Biochemist: How does a binder hold a surface where arginines, acidic groups and a few nonpolar side chains sit close together? That is the problem posed by this STAS-like domain-containing protein from Bacteroidales.

The target sequence is: MDKFTIMEQIRIKVLDFTENPGPRYIRQDKIGESNSGEAFYLQTLNEAFSQAYKENKQLVLELDGVSGYPSSFLDEAIGELVFDFTLEIVEKYLDFDTHMYKRRVAQVKEETYPQWEERRKNNDTVVHSSGISGNIYHINGDGKLDIMPIL

The starting 92-residue minibinder is: SEEMERLRRMLAEARRMLAEGHPDAEMAIEILIQAIKNARNSAKDDIKDARKDDMGQYTPEQKEAMIRAAEEVIKQAEEYLAQAEELLRQAQ

In silico complex, binder last:
């Protein structure tokens, strides 16, 4: 087994979720739209990342092709990921692929990563928009991938 | 704000439950602490969003008002959190 082999990849595109990344929260979505950072995390990113982690693969998030990113969209989506999986695991398993949005990625790494890791370490709570049901993956208190109801 | 009014009512209820020896008092206090922390972080995010308004939606006056309102929420949430954490210590 070669220790220097590049980790296999799972690739997802924000463009497959929305052409127009939108506000931070689902409660801010216009009627009939689902383009918030909260929605992207709960509907797409959480499960894709958990699968990559379980399979010991890198998740590559492709950012190009959309109209643009409010900083709040990425802050919420990636922030919740850091909160649920720890910064250490996110840094190991998440990569970004972009030509157009390198500045947004830098902002995520400089601001989103440390702020949401601090919230996690302080045992803060993330409460989601009302009326949402289902489950999400997270790293539990034993350091194991687990599933919990969406709060 | 509506959210801070709700938290104040939850704090009062948690106090009452604890004073009465209600079997669910500790759980109610833990739920309250969770809600306060969420409100505080949401307010911090409101400040970030106002400062980084990268869609140009708000006037400088609107941004300042949003920031001041969120700073008040943070201050009050920290006051409620200290009270709730003291109640939790008493319940345990």
């Amino acid at each position: 087994m070669d220790k220097f082999t590049i980790m296999e990849q799972i690739r997802i595109k924000v463009l497959d979720f929305t052409e127009n990344p939108g506000p931070r929260y689902i409660r801010q979505d216009k009627i009939g739209e689902s383009n918030s950072g909260e929605a992207f995390y709960l509907q797409t990113l959480n499960e894709a990342f958990s699968q990559a982690y379980k399979e010991n693969k890198q998740l590559v998030l492709e950012l190009d092709g959309v109209s643009g990113y409010p900083s709040s969209f990425l802050d919420e989506a990636i922030g919740e990921l850091v909160f649920d999986f720890t910064l250490e695991i996110v840094e190991k398993y998440l990569d970004f692929d972009t030509h157009m949005y390198k500045r947004r990625v830098a902002q995520v790494k400089e601001e989103t990563y440390p702020q949401w890791e601090e919230r996690r370490k302080n045992n803060d709570t993330v409460v989601h928009s009302s009326g949402i049901s289902g489950n999400i993956y997270h790293i539990n208190g034993d350091g194991k991938l687990d599933i919990m109801p969406i709060l | 704000s509506e959210e801070m009014e709700r938290l104040r009512r939850m704090l009062a209820e948690a106090r009452r439950m604890l004073a009465e020896g209600h079997p669910d008092a500790e759980m109610a206090i833990e739920i309250l602490i969770q809600a306060i922390k969420n409100a505080r972080n949401s307010a911090k995010d409101d400040i970030k969003d106002a400062r980084k308004d990268d869609m140009g939606q708000y006037t400088p006056e609107q941004k300042e008002a949003m920031i001041r309102a969120a700073e008040e929420v943070i201050k009050q949430a920290e006051e409620y959190l200290a009270q709730a954490e003291e109640l939790l210590r008493q319940a345990q």

Structural biologist: It approaches with its second helix and the following loop. All structures and changes in binding here are computed, with no measurement to confirm them.

Biochemist: The first trial makes K37A, N38F and D45Q. What do the original residues touch?

Structural biologist: Lys37 hydrogen-bonds to the target's Asn122 backbone, Asn38 to its Val127 backbone, and Asp45 pairs with its Arg24 and Arg119. The variant ranks worse. The pose shifts, Ala37 loses contact, and Phe38 and Gln45 only pack, so lost polar bonds are a plausible cause.

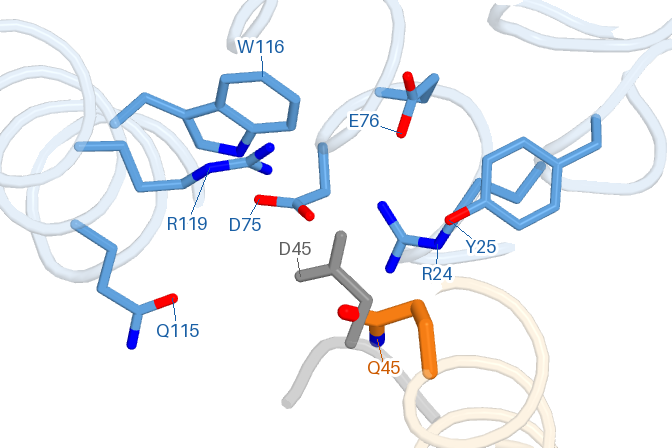
D45Q near target Arg24 and Arg119, with the old side chain gray, the new one orange and target residues blue. These views use one predicted model apiece and draw its polar contacts as dashes; a bond that most other predictions lack is treated as absent in the text.

Biochemist: What about K52E with M55A?

Structural biologist: Lys52 forms a salt bridge with the target's Glu111, while Met55 grazes its Pro70. The pair underperforms in silico. Ala55 has no steady partner, and Glu52 hydrogen-bonds to target Ser71 and Gln107 but lies near Glu111, probably turning attraction into repulsion.

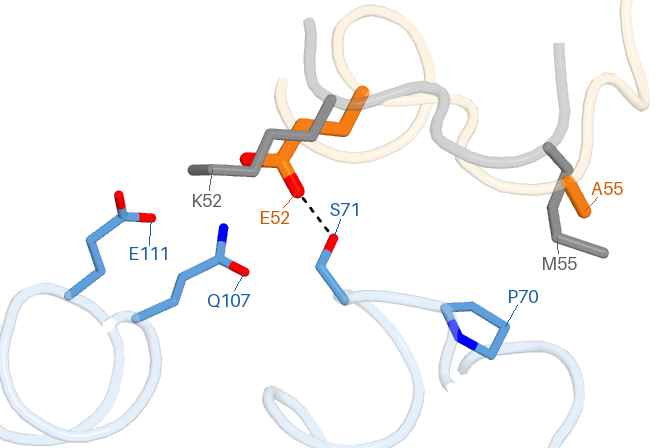
K52E and M55A with target Pro70, Ser71, Gln107 and Glu111.

Biochemist: And Q34V with D49E?

Structural biologist: Gln34 rests against the target's Thr125, and Asp49 pairs with its Arg24. This is predicted to be severely damaging, leaving no reliable binding mode. Glutamate keeps the charge but adds a carbon, which might spoil the fit; valine could also be responsible.

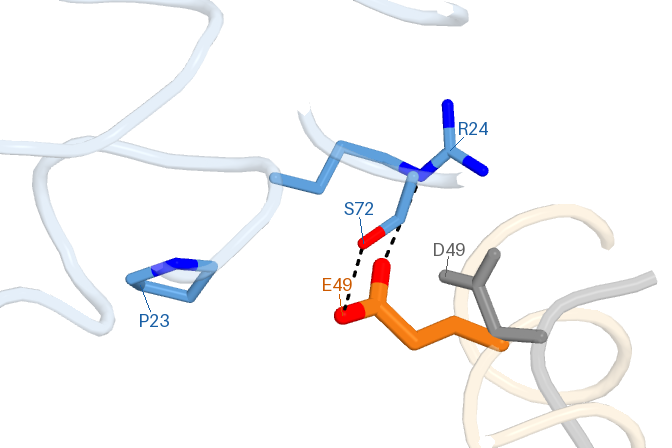
D49E beside target Pro23, Arg24 and Ser72.

Biochemist: Suppose D49E comes with N38Q and K48R.

Structural biologist: Besides the bonds made by Asp49 and Asn38, that involves Lys48, which pairs with target Asp75 and hydrogen-bonds to Gln115. The combination ranks worse. Glu49 only brushes Arg24, Gln38 loses the backbone bond, and Arg48 keeps Asp75 but loses Gln115. Similar chemistry with different reach seems insufficient.

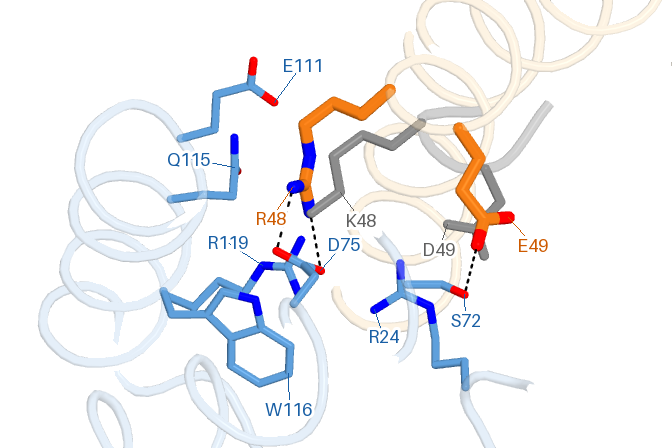
K48R and D49E among target Arg24, Asp75, Gln115 and Arg119.

Biochemist: How do K37R, D49S and D54H fare?

Structural biologist: Lys37 lies against target Asp124, and Asp49 holds Arg24. In the binder's loop, Asp54 pairs with target Arg104 and hydrogen-bonds to both the backbone and side chain of Ser71. The variant ranks far worse, and its placement is uncertain. Removing two carboxylates that face arginines is a likely reason.

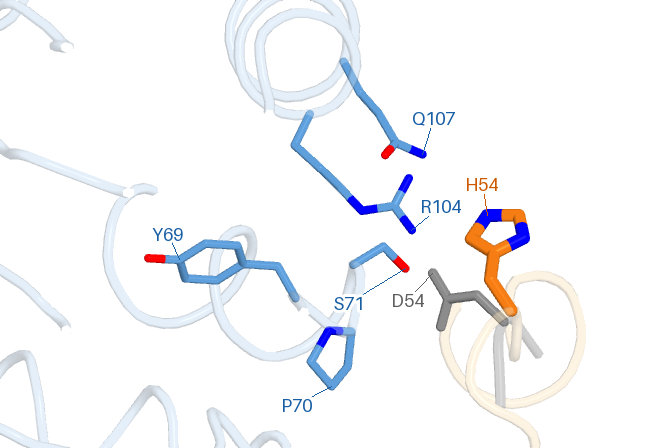
D54H near target Ser71 and Arg104.

Biochemist: What happens with N41R and I47V?

Structural biologist: Asn41 packs against target Arg119 and hydrogen-bonds to Asp124; Ile47 has no steady target contact. These are predicted to be tolerated, with about the same rank, so the start remains the working design. Arg41 makes a salt bridge with Asp124 and reaches Thr125 and Val127. Its charge near Arg119, and the binder's Asn38 letting go of Val127, may offset that gain.

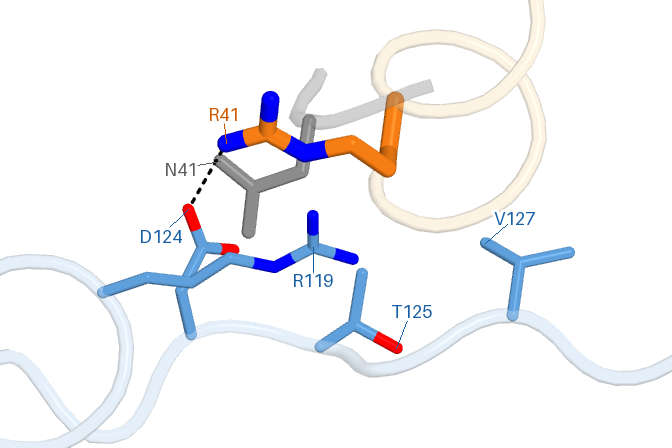
N41R with target Arg119, Asp124, Thr125 and Val127.

Biochemist: Take Q34W with D49N.

Structural biologist: Those replace the contacts with the target's Thr125 and Arg24, respectively. They are predicted to destabilize the complex greatly, and no dependable pose emerges. Asparagine resembles aspartate in size but cannot form a salt bridge, which may matter, as may tryptophan's bulk.

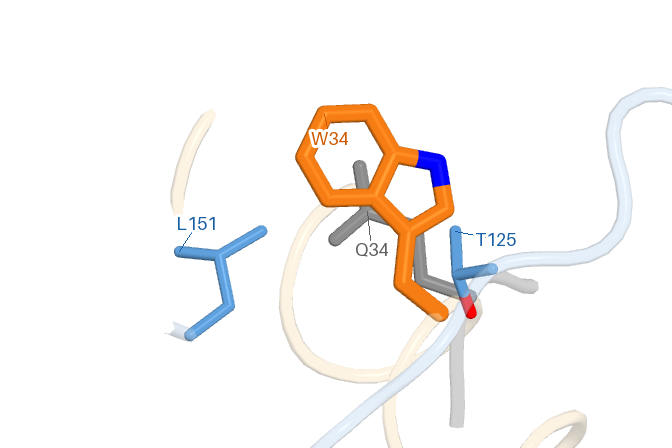
Q34W near target Thr125 and Leu151.

Biochemist: And N41R paired with N38V?

Structural biologist: Asn41 starts out bonded to target Asp124, and Asn38 to the Val127 backbone. This pair outperforms in silico and becomes the working design. Val38 packs against Thr125 and Val127, while Arg41 bridges to Asp124. The binder's Ser42 and Asp45 gain hydrogen bonds to target Arg27 and Tyr25, respectively, though Asp45 loses Arg119. Since Arg41 brought no gain alongside Val47, a compact nonpolar fit at 38 probably helps, perhaps in cooperation with the arginine.

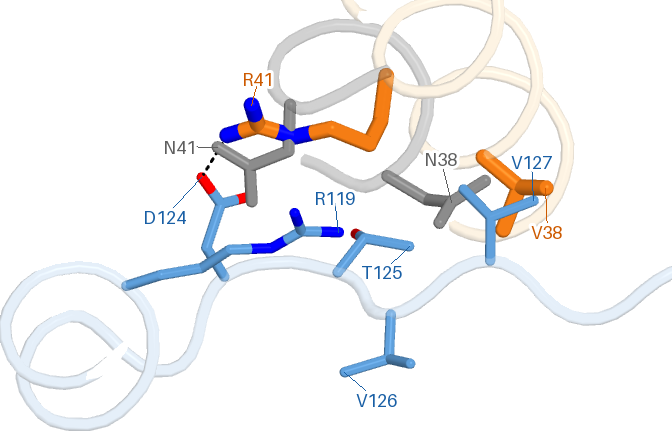
N38V and N41R with target Arg119, Asp124, Thr125 and Val127.

Biochemist: From there, what do K37R, V38S and M55Y do?

Structural biologist: Lys37 now just skims target Thr125, Val38 sits against Thr125 and Val127, and Met55 covers Gly68, Tyr69 and Pro70. The trial ranks worse. Arg37 finds no partner, and Ser38 hardly touches the target. Tyr55 gains a hydrogen bond to target Ser67, which apparently cannot make up for the lost packing.

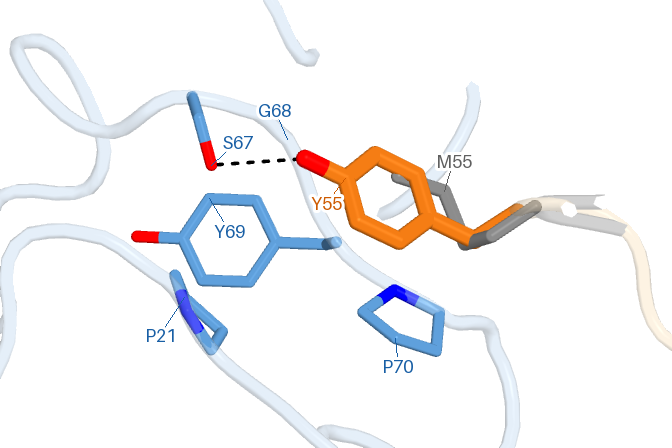
M55Y beside target Ser67, Gly68, Tyr69 and Pro70.

Biochemist: What about A35K, M55A and Q62E?

Structural biologist: Neither Ala35 nor Gln62, in the third helix, steadily touches the target; Met55 lies along its Gly68 to Pro70. The set is predicted to be advantageous, and all three substitutions enter the working design. Lys35 and Glu62 make no steady target contact. Ala55 keeps Pro70, which the binder's Gln57 now also reaches, while Lys48 loses target Asp75. These contacts do not clearly explain the gain, and no single substitution can be credited.

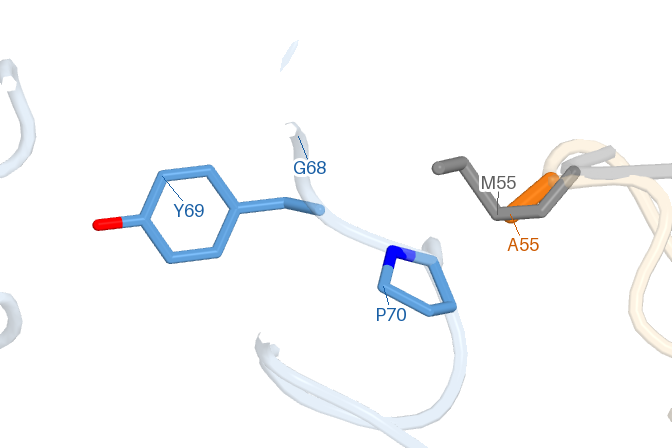
M55A beside target Gly68, Tyr69 and Pro70.

Biochemist: Then consider S42F, A55F and Q57I.

Structural biologist: Ser42 hydrogen-bonds to target Arg27 and touches Val127, while Ala55 and Gln57 rest on Pro70. The variant underperforms by a wide margin in silico. Phe42 packs against Tyr25, Arg27 and Val127 without the hydrogen bond, and Phe55 and Ile57 add contacts with target Gly68 and Pro23. The binder's Val38 loses Thr125, suggesting that extra bulk disturbs the fit nearby.

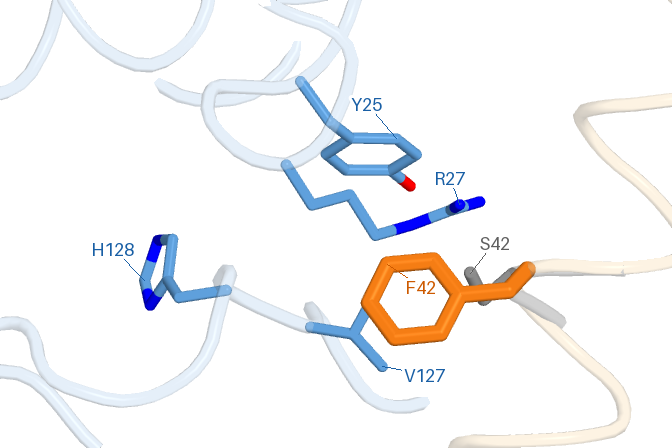
S42F among target Tyr25, Arg27, Val127 and His128.

Biochemist: How about S42I, A50L and D54E?

Structural biologist: Ser42 holds target Arg27, Ala50 has no target partner, and Asp54 engages Ser71 and Arg104. The substitutions are predicted to destabilize the complex. Leu50 makes no steady contact, Ile42 cannot hydrogen-bond to Arg27, and Glu54 keeps Arg104 but loses Ser71. The binder's Asp46 also loses its bonds to target Arg27 and Gln28. Retaining the charges evidently may not be enough to preserve this polar network.

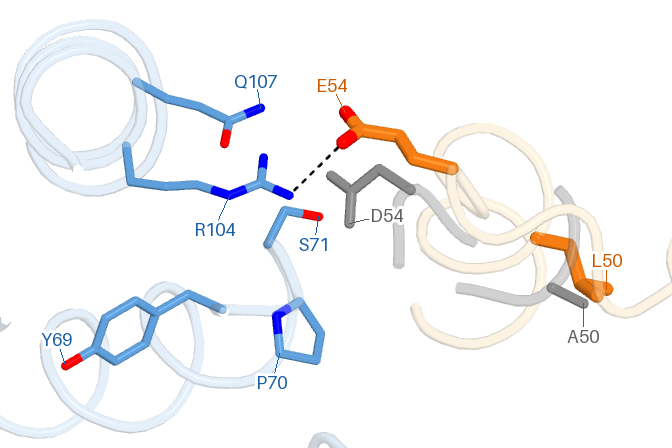
D54E and A50L with target Pro70, Ser71 and Arg104.

Biochemist: And V38F with Y58K?

Structural biologist: Val38 packs against target Thr125 and Val127; Tyr58 only grazes its Pro23 and Gln28. This ranks far worse. Lys58 has no steady partner. Phe38 reaches Tyr25, Val127 and His128, but the binder's Arg41 and Ser42 both lose Val127. The ring may crowd out its neighbors, although the change at 58 could contribute.

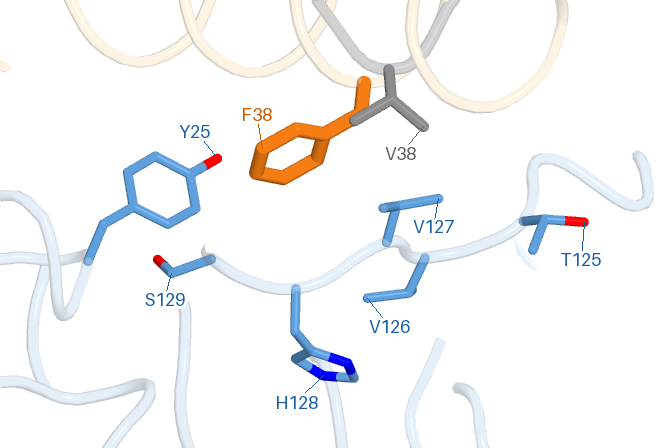
V38F among target Tyr25, Thr125, Val127 and His128.

Biochemist: What follows from S42I, D49Q and A55Y?

Structural biologist: The original residues contact the target's Arg27, Arg24 and Pro70, respectively. The change is predicted to be very damaging, with no trustworthy arrangement of the two chains. Losing polar bonds to both arginines while enlarging a loop residue could account for it.

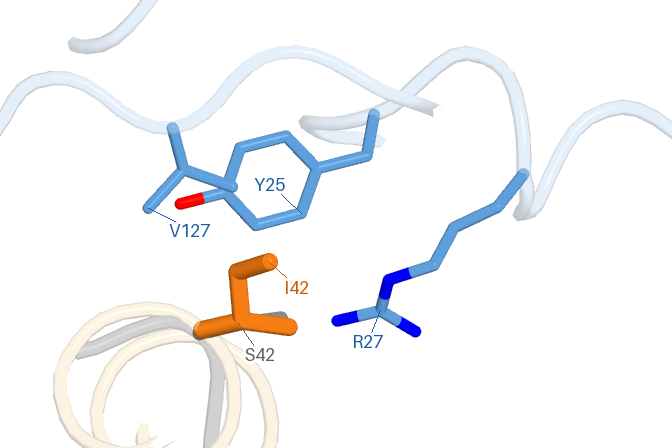
S42I laid onto the working design's pose, near target Tyr25, Arg27 and Val127.

Biochemist: And R41F, D49Y and Q57V?

Structural biologist: Arg41 pairs with target Asp124, Asp49 with Arg24, and Gln57 touches Pro70. The variant ranks far worse and cannot be placed with confidence. Neither aromatic replacement can sustain a salt bridge, which is the likeliest explanation.

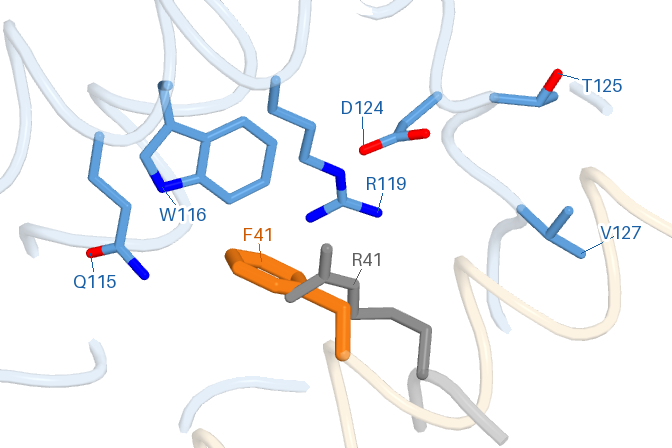
R41F near target Arg119, Asp124, Thr125 and Val127.

Biochemist: Which design is best overall?

Structural biologist: The one carrying A35K, N38V, N41R, M55A and Q62E. It ranks far better than the start, and its interface is predicted with confidence.

Its sequence is: SEEMERLRRMLAEARRMLAEGHPDAEMAIEILIQKIKVARRSAKDDIKDARKDDAGQYTPEEKEAMIRAAEEVIKQAEEYLAQAEELLRQAQ

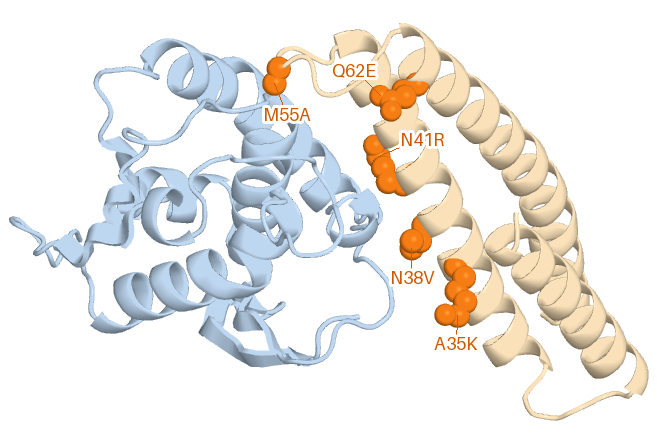
The final complex, with the target pale blue, the binder pale orange and side chains that differ from the start as orange spheres.

Biochemist: So what does this target want from a binder?

Structural biologist: The predictions favor short acidic side chains facing its arginines: binder Asp49 at Arg24, Asp46 at Arg27, and Asp54 at Arg104 and Ser71, with Asp45 bonding to Tyr25. Every variant replacing Asp49 ranks lower, though each carries other substitutions too. Positive charges suit binder positions 41 and 52, opposite target Asp124 and Glu111. Compact residues complete the fit: Val38 against target Thr125 and Val127, Ser42 at Arg27, and Ala55 on Pro70.

The predictions disfavor neutralizing or lengthening the aspartates at 49 and 54, reversing the charge at 52, and putting bulky side chains at 38, 42 or 55. Because the substitutions come in groups, these are patterns across trials, with each position's share unresolved.